Biochemist: The target is a phage protein from Pseudomonadota: MSIVRKGVVVTGEYSGWKIVVVGDHDGDTGGYYLYLKKSDTEGFDYWFEHEAELQAQLFDFEVEWIAY

The starting nanobody, numbered sequentially, is: EVQLVESGGGLVQAGGSLRLFCAASGFTFRRYNMAWLRQAPGKRREWVAYIFSRGNTNYADSVRDRFTISRDNAKNTVSLQMNSLKPEDTAIYFCAAIRTGELYTIEDVDTYPHWGQGTQVTVSS

Structural biologist: Every structure and binding effect we discuss is computed, not measured.

Biochemist: Does T100R+I106M make binding stronger or weaker?

Structural biologist: Far stronger, by prediction, so this becomes the working design. The starting nanobody has no reliable placement. Now, in its CDR3 loop, Arg100 hydrogen-bonds to target Tyr33 and lies against target Trp47, while binder Met106 touches target Thr41 and pairs with its backbone. Arginine suits aromatic neighbours, but either mutation could be responsible.

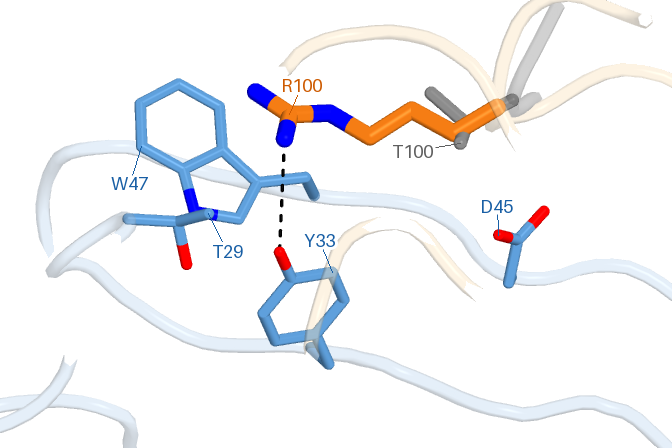
T100R near target Tyr33 and Trp47, with the old side chain gray, the new orange and target residues blue. These views use one predicted model apiece and draw its polar contacts as dashes; only those that persist from model to model count as bonds in the text.

Biochemist: Would you estimate that L103I+Y104N improves, impairs or maintains binding?

Structural biologist: It likely impairs it severely, leaving no convincing pose. Binder Leu103 rests on target Gly43 and Phe44, while binder Tyr104 covers target Thr41 through Asp45, pairing with Gly43's backbone. Reshaping one and shrinking the other probably undermines that patch.

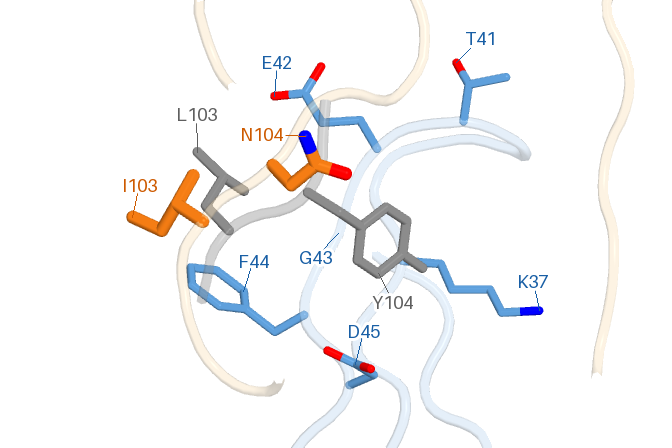
L103I+Y104N laid onto the earlier pose, along target Thr41 through Asp45.

Biochemist: I'm curious whether R100H+M106I holds the target more firmly than the working design.

Structural biologist: No, much less firmly in the model. Binder His100 meets target Asp45 instead of Tyr33 and Trp47. Binder Ile106 keeps methionine's contacts, but binder Trp47, Phe52 and Ser53 lose interactions, suggesting a wider shift.

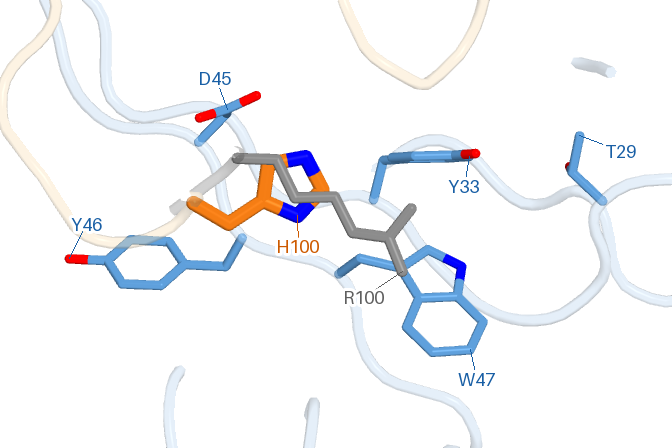
R100H near target Tyr33, Asp45 and Trp47.

Biochemist: How would you tag R30N+Y104K: better, worse or tie?

Structural biologist: Predicted far worse, with no dependable placement. Binder Arg30 only grazes target Thr29, so losing the broad surface of binder Tyr104 is the likelier cause.

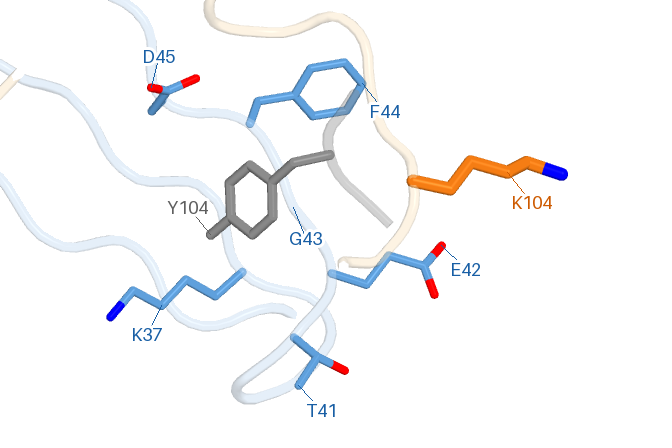
Y104K laid onto the earlier pose, near target Lys37 and Phe44.

Biochemist: Pick the word for binding with N58Q+R100V: stronger or weaker?

Structural biologist: Weaker, as computed. Binder Gln58 loses asparagine's hydrogen bond to the backbone of target Asp40. Binder Val100 touches target Asp45 and Tyr46 rather than Tyr33 and Trp47, and its short side chain cannot hydrogen-bond.

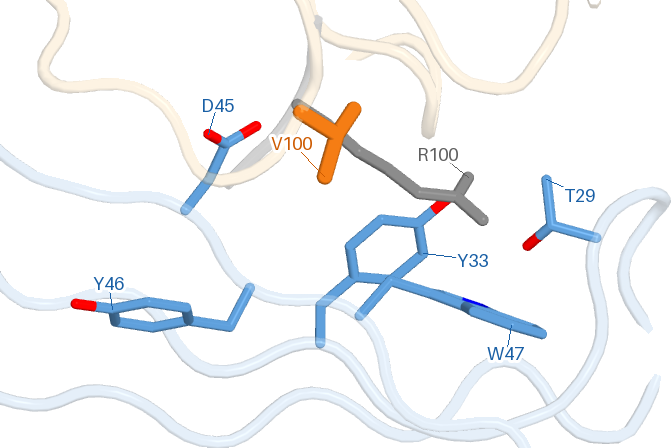
R100V near target Tyr33, Asp45 and Tyr46.

Biochemist: Should R100H+Y104I improve, impair or maintain binding?

Structural biologist: It likely impairs it. Binder His100 stays against target Trp47 but misses the bond to target Tyr33. Binder Ile104 retains the backbone pairing yet no longer covers target Thr41 or Glu42. Both replacements may lack reach.

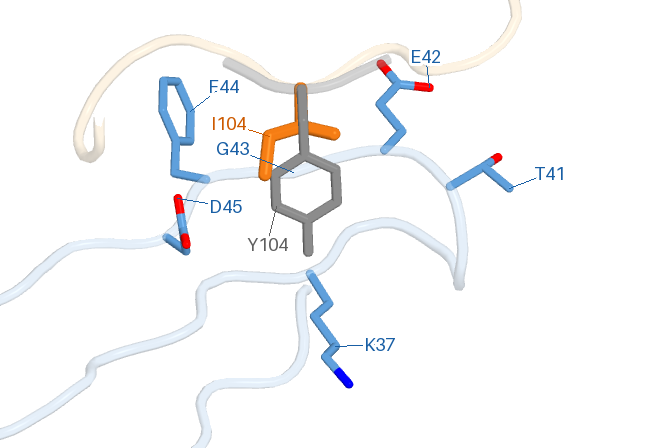
Y104I along target Thr41 through Asp45.

Biochemist: Does R54H+Y104A leave the target more firmly bound?

Structural biologist: No, far less firmly by prediction, and no clear pose emerges. In CDR2, Arg54 lies against target Val22 and Tyr33 and hydrogen-bonds to target Tyr35. Shortening it while removing the ring of binder Tyr104 plausibly weakens both patches.

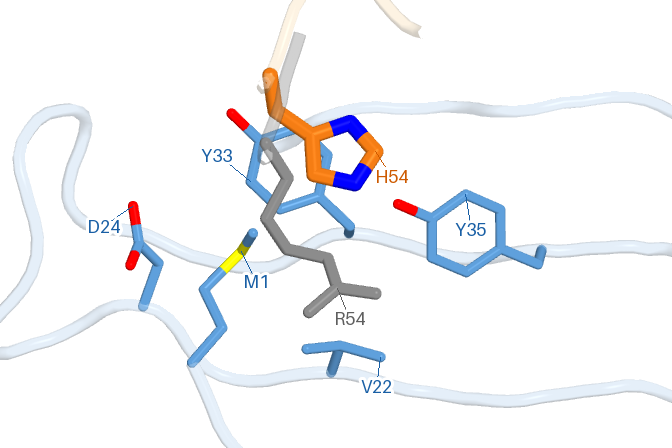
R54H near target Val22, Tyr33 and Tyr35.

Biochemist: Is R54F+R100Y better, worse or a tie?

Structural biologist: Far worse in the model, without a trustworthy pose. Both binder arginines hydrogen-bond to target tyrosines, and rigid rings may fit poorly where those flexible chains lie.

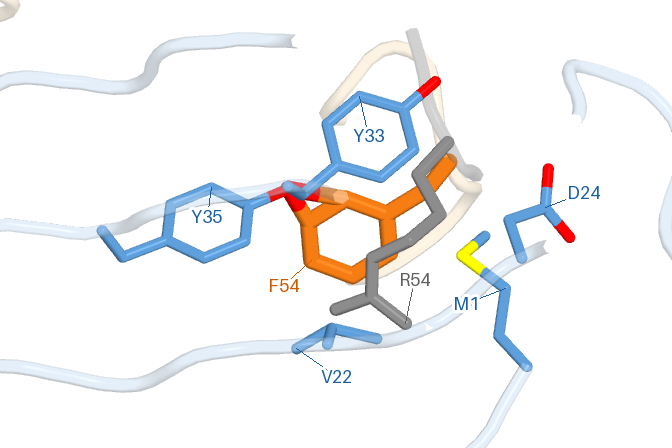
R54F near target Val22, Tyr33 and Tyr35.

Biochemist: Stronger or weaker with N33R+Y104K?

Structural biologist: Much weaker is the prediction, with no settled placement. The step removes the hydrogen bond from CDR1's Asn33 to target Asp45, along with binder Tyr104's ring. Positive charge apparently cannot compensate, even beside acidic residues.

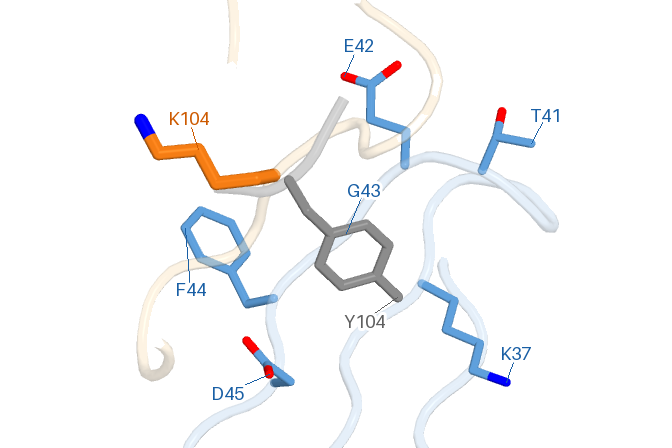
Y104K laid onto the earlier pose, near target Glu42 and Asp45.

Biochemist: What is your estimate for R100Y+L103F?

Structural biologist: It likely impairs binding. Binder Phe103 adds contact with target Trp17 and Glu42, and binder Tyr100 still meets target Trp47. However, binder positions 100 and 53 lose their hydrogen bonds to target Tyr33, which may outweigh the added surface.

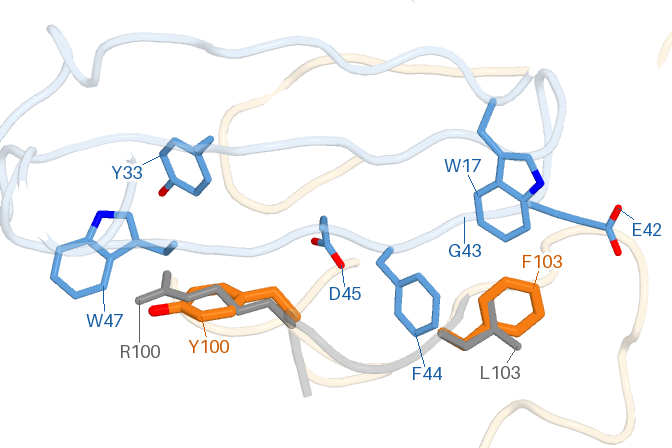
R100Y+L103F near target Trp17, Tyr33 and Trp47.

Biochemist: I wonder whether I98L+T105S grips more firmly.

Structural biologist: Yes, more firmly as modelled, and both mutations join the working design. Binder Ser105 hydrogen-bonds to target Glu42, which threonine merely touches. Binder position 98 has no persistent target contact before or after, though an indirect contribution remains possible.

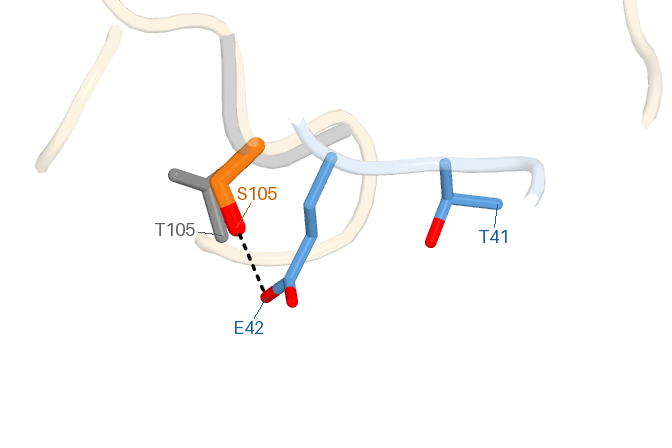
T105S beside target Thr41 and Glu42.

Biochemist: Which tag fits R54F+L103F: better, worse or tie?

Structural biologist: Worse, by prediction. Binder Phe54 keeps contact with target Met1 and Tyr33, but loses Val22 and cannot hydrogen-bond to Tyr35. Binder Phe103 gains target Glu42, yet binder Ser53, Asn56 and Arg100 lose their bonds to the target tyrosines.

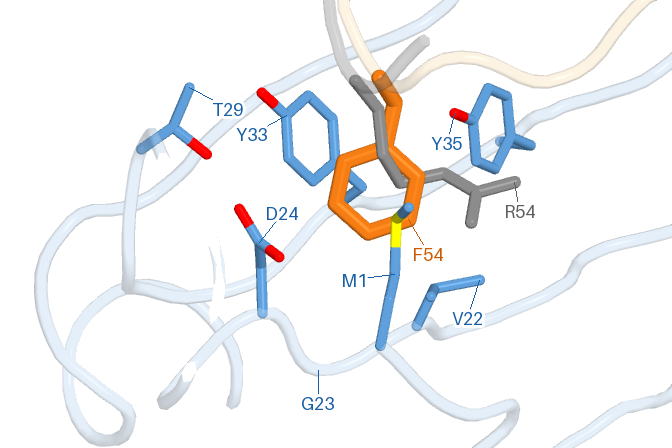
R54F near target Met1, Tyr33 and Tyr35.

Biochemist: Is binding stronger or weaker with R54G+Y104N?

Structural biologist: Predicted weaker. Without a side chain, binder Gly54 hardly reaches the target. Binder Asn104 adds hydrogen bonds to target Gly43 and Asp45 but covers less than tyrosine, and binder Ser53 and Arg100 lose their bonds to target Tyr33.

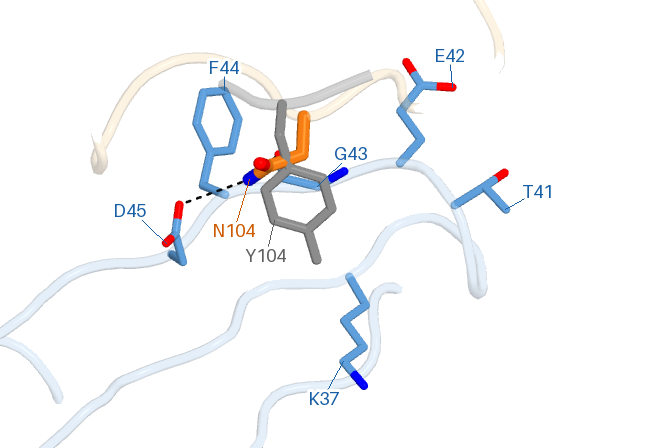
Y104N near target Gly43 and Asp45.

Biochemist: Do you expect R54V+Y104M to improve, impair or maintain binding?

Structural biologist: It likely impairs it greatly. Binder Val54 loses target Val22 and Tyr35, and binder Met104 retains only target Gly43. The hydrogen bonds to target Tyr33 disappear too. Backbone pairing survives, so it seems insufficient alone.

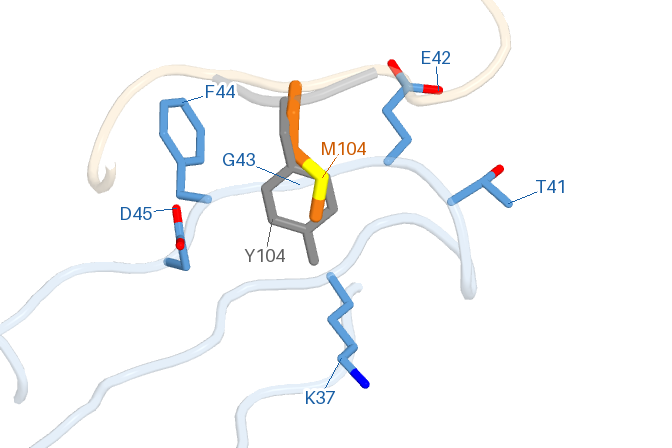
Y104M along target Thr41 through Asp45.

Biochemist: Would Y104W+S105T hold the target more firmly?

Structural biologist: No, far less firmly in the model. Binder Trp104 reaches target Lys37 and adds hydrogen bonds, but binder Thr105 loses the bond to target Glu42, and the bonds to target Tyr33 vanish. The larger ring may displace the loops, though this step cannot separate the mutations.

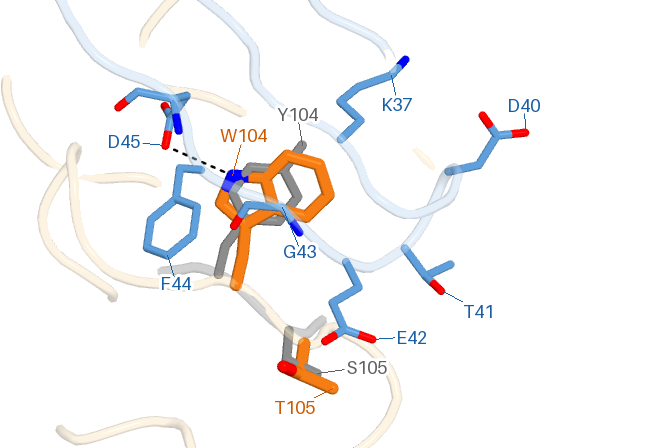
Y104W+S105T near target Lys37, Glu42 and Asp45.

Biochemist: Better, worse or tie for N33V+L103T?

Structural biologist: Computed as far worse, with no credible pose. Valine cannot reproduce binder Asn33's hydrogen bond to target Asp45, and threonine offers target Phe44 less hydrophobic surface than binder Leu103 does. Either loss could matter.

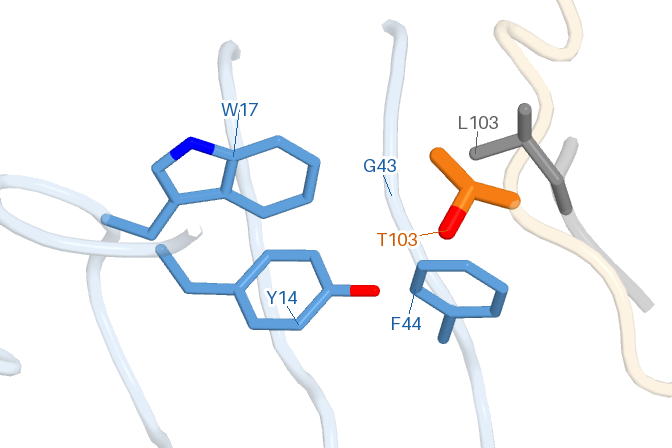
L103T laid onto the earlier pose, near target Gly43 and Phe44.

Biochemist: Which word suits R54M+L103Y, stronger or weaker?

Structural biologist: Stronger, by prediction, and the working design takes both. Binder Met54 gives up arginine's hydrogen bond but spreads across target Met1, Val22, Asp24, Tyr33 and Tyr35. Binder Tyr103 keeps leucine's contacts, reaches target Trp17 and hydrogen-bonds to target Glu42. Compared with phenylalanine at both positions, a flexible chain and an added hydroxyl appear to fit without disturbing neighbouring bonds.

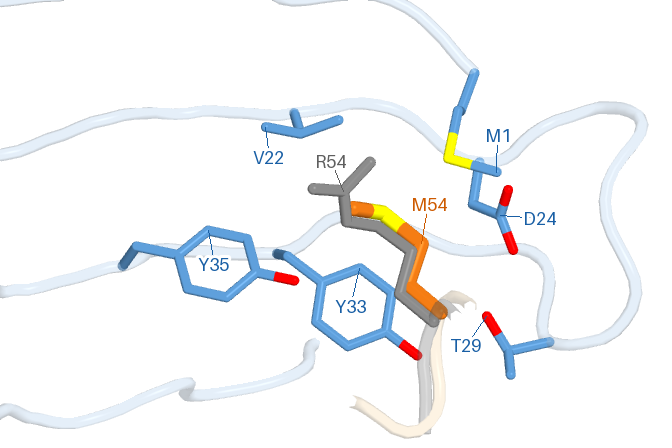
R54M near target Val22, Asp24, Tyr33 and Tyr35.

Biochemist: Would F52I+N58S improve, impair or maintain binding?

Structural biologist: It likely impairs it sharply. Binder Ser58, perhaps too short, loses the bond to target Asp40. Binder Ile52 keeps phenylalanine's contacts with target Tyr35 and Asp45 and adds Tyr33. Meanwhile, binder Ser53 loses its hydrogen bond and binder Met54 leaves target Val22 and Asp24, suggesting that CDR2 shifts.

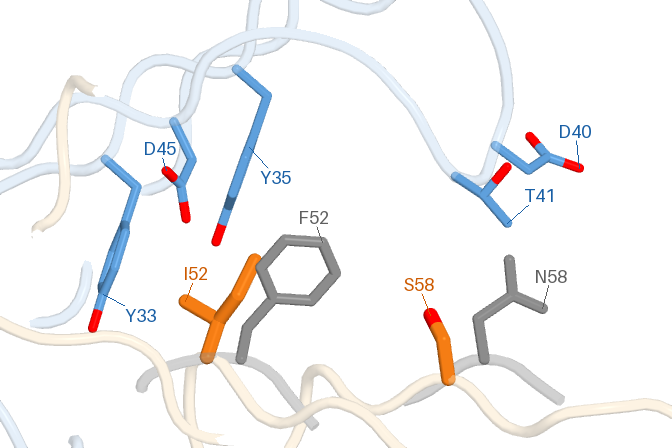
F52I+N58S near target Tyr33, Tyr35 and Asp40.

Biochemist: Which design is best overall?

Structural biologist: The one carrying R54M+I98L+T100R+L103Y+T105S+I106M, which has a confidently modelled interface and is predicted to bind far better than the start: EVQLVESGGGLVQAGGSLRLFCAASGFTFRRYNMAWLRQAPGKRREWVAYIFSMGNTNYADSVRDRFTISRDNAKNTVSLQMNSLKPEDTAIYFCAALRRGEYYSMEDVDTYPHWGQGTQVTVSS

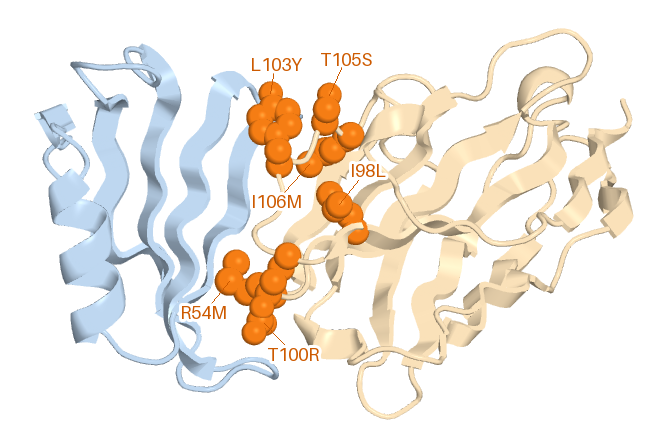
The final complex, with the target pale blue, the binder pale orange and changed side chains as orange spheres.

Biochemist: What does this target want from a binder?

Structural biologist: The predictions favor a CDR3 whose Gly101, Tyr104 and Met106 pair backbones with target Asp45, Gly43 and Thr41. Tyrosines at binder positions 103 and 104 cover that stretch, with a small serine at 105 beside target Glu42.

Around target Tyr33 and Tyr35, they favor long, flexible side chains, binder Arg100 and Met54, supported by binder Phe52 and hydrogen bonds from binder Ser53 and Asn56. Binder Asn33 and Asn58 supply polar links to target Asp45 and Asp40.

Because mutations come in pairs, individual preferences remain inferences. Still, the predictions argue against replacing binder Tyr104, putting rings or short side chains at binder positions 54 and 100, or gaining local contact at the expense of the hydrogen bonds to target Tyr33.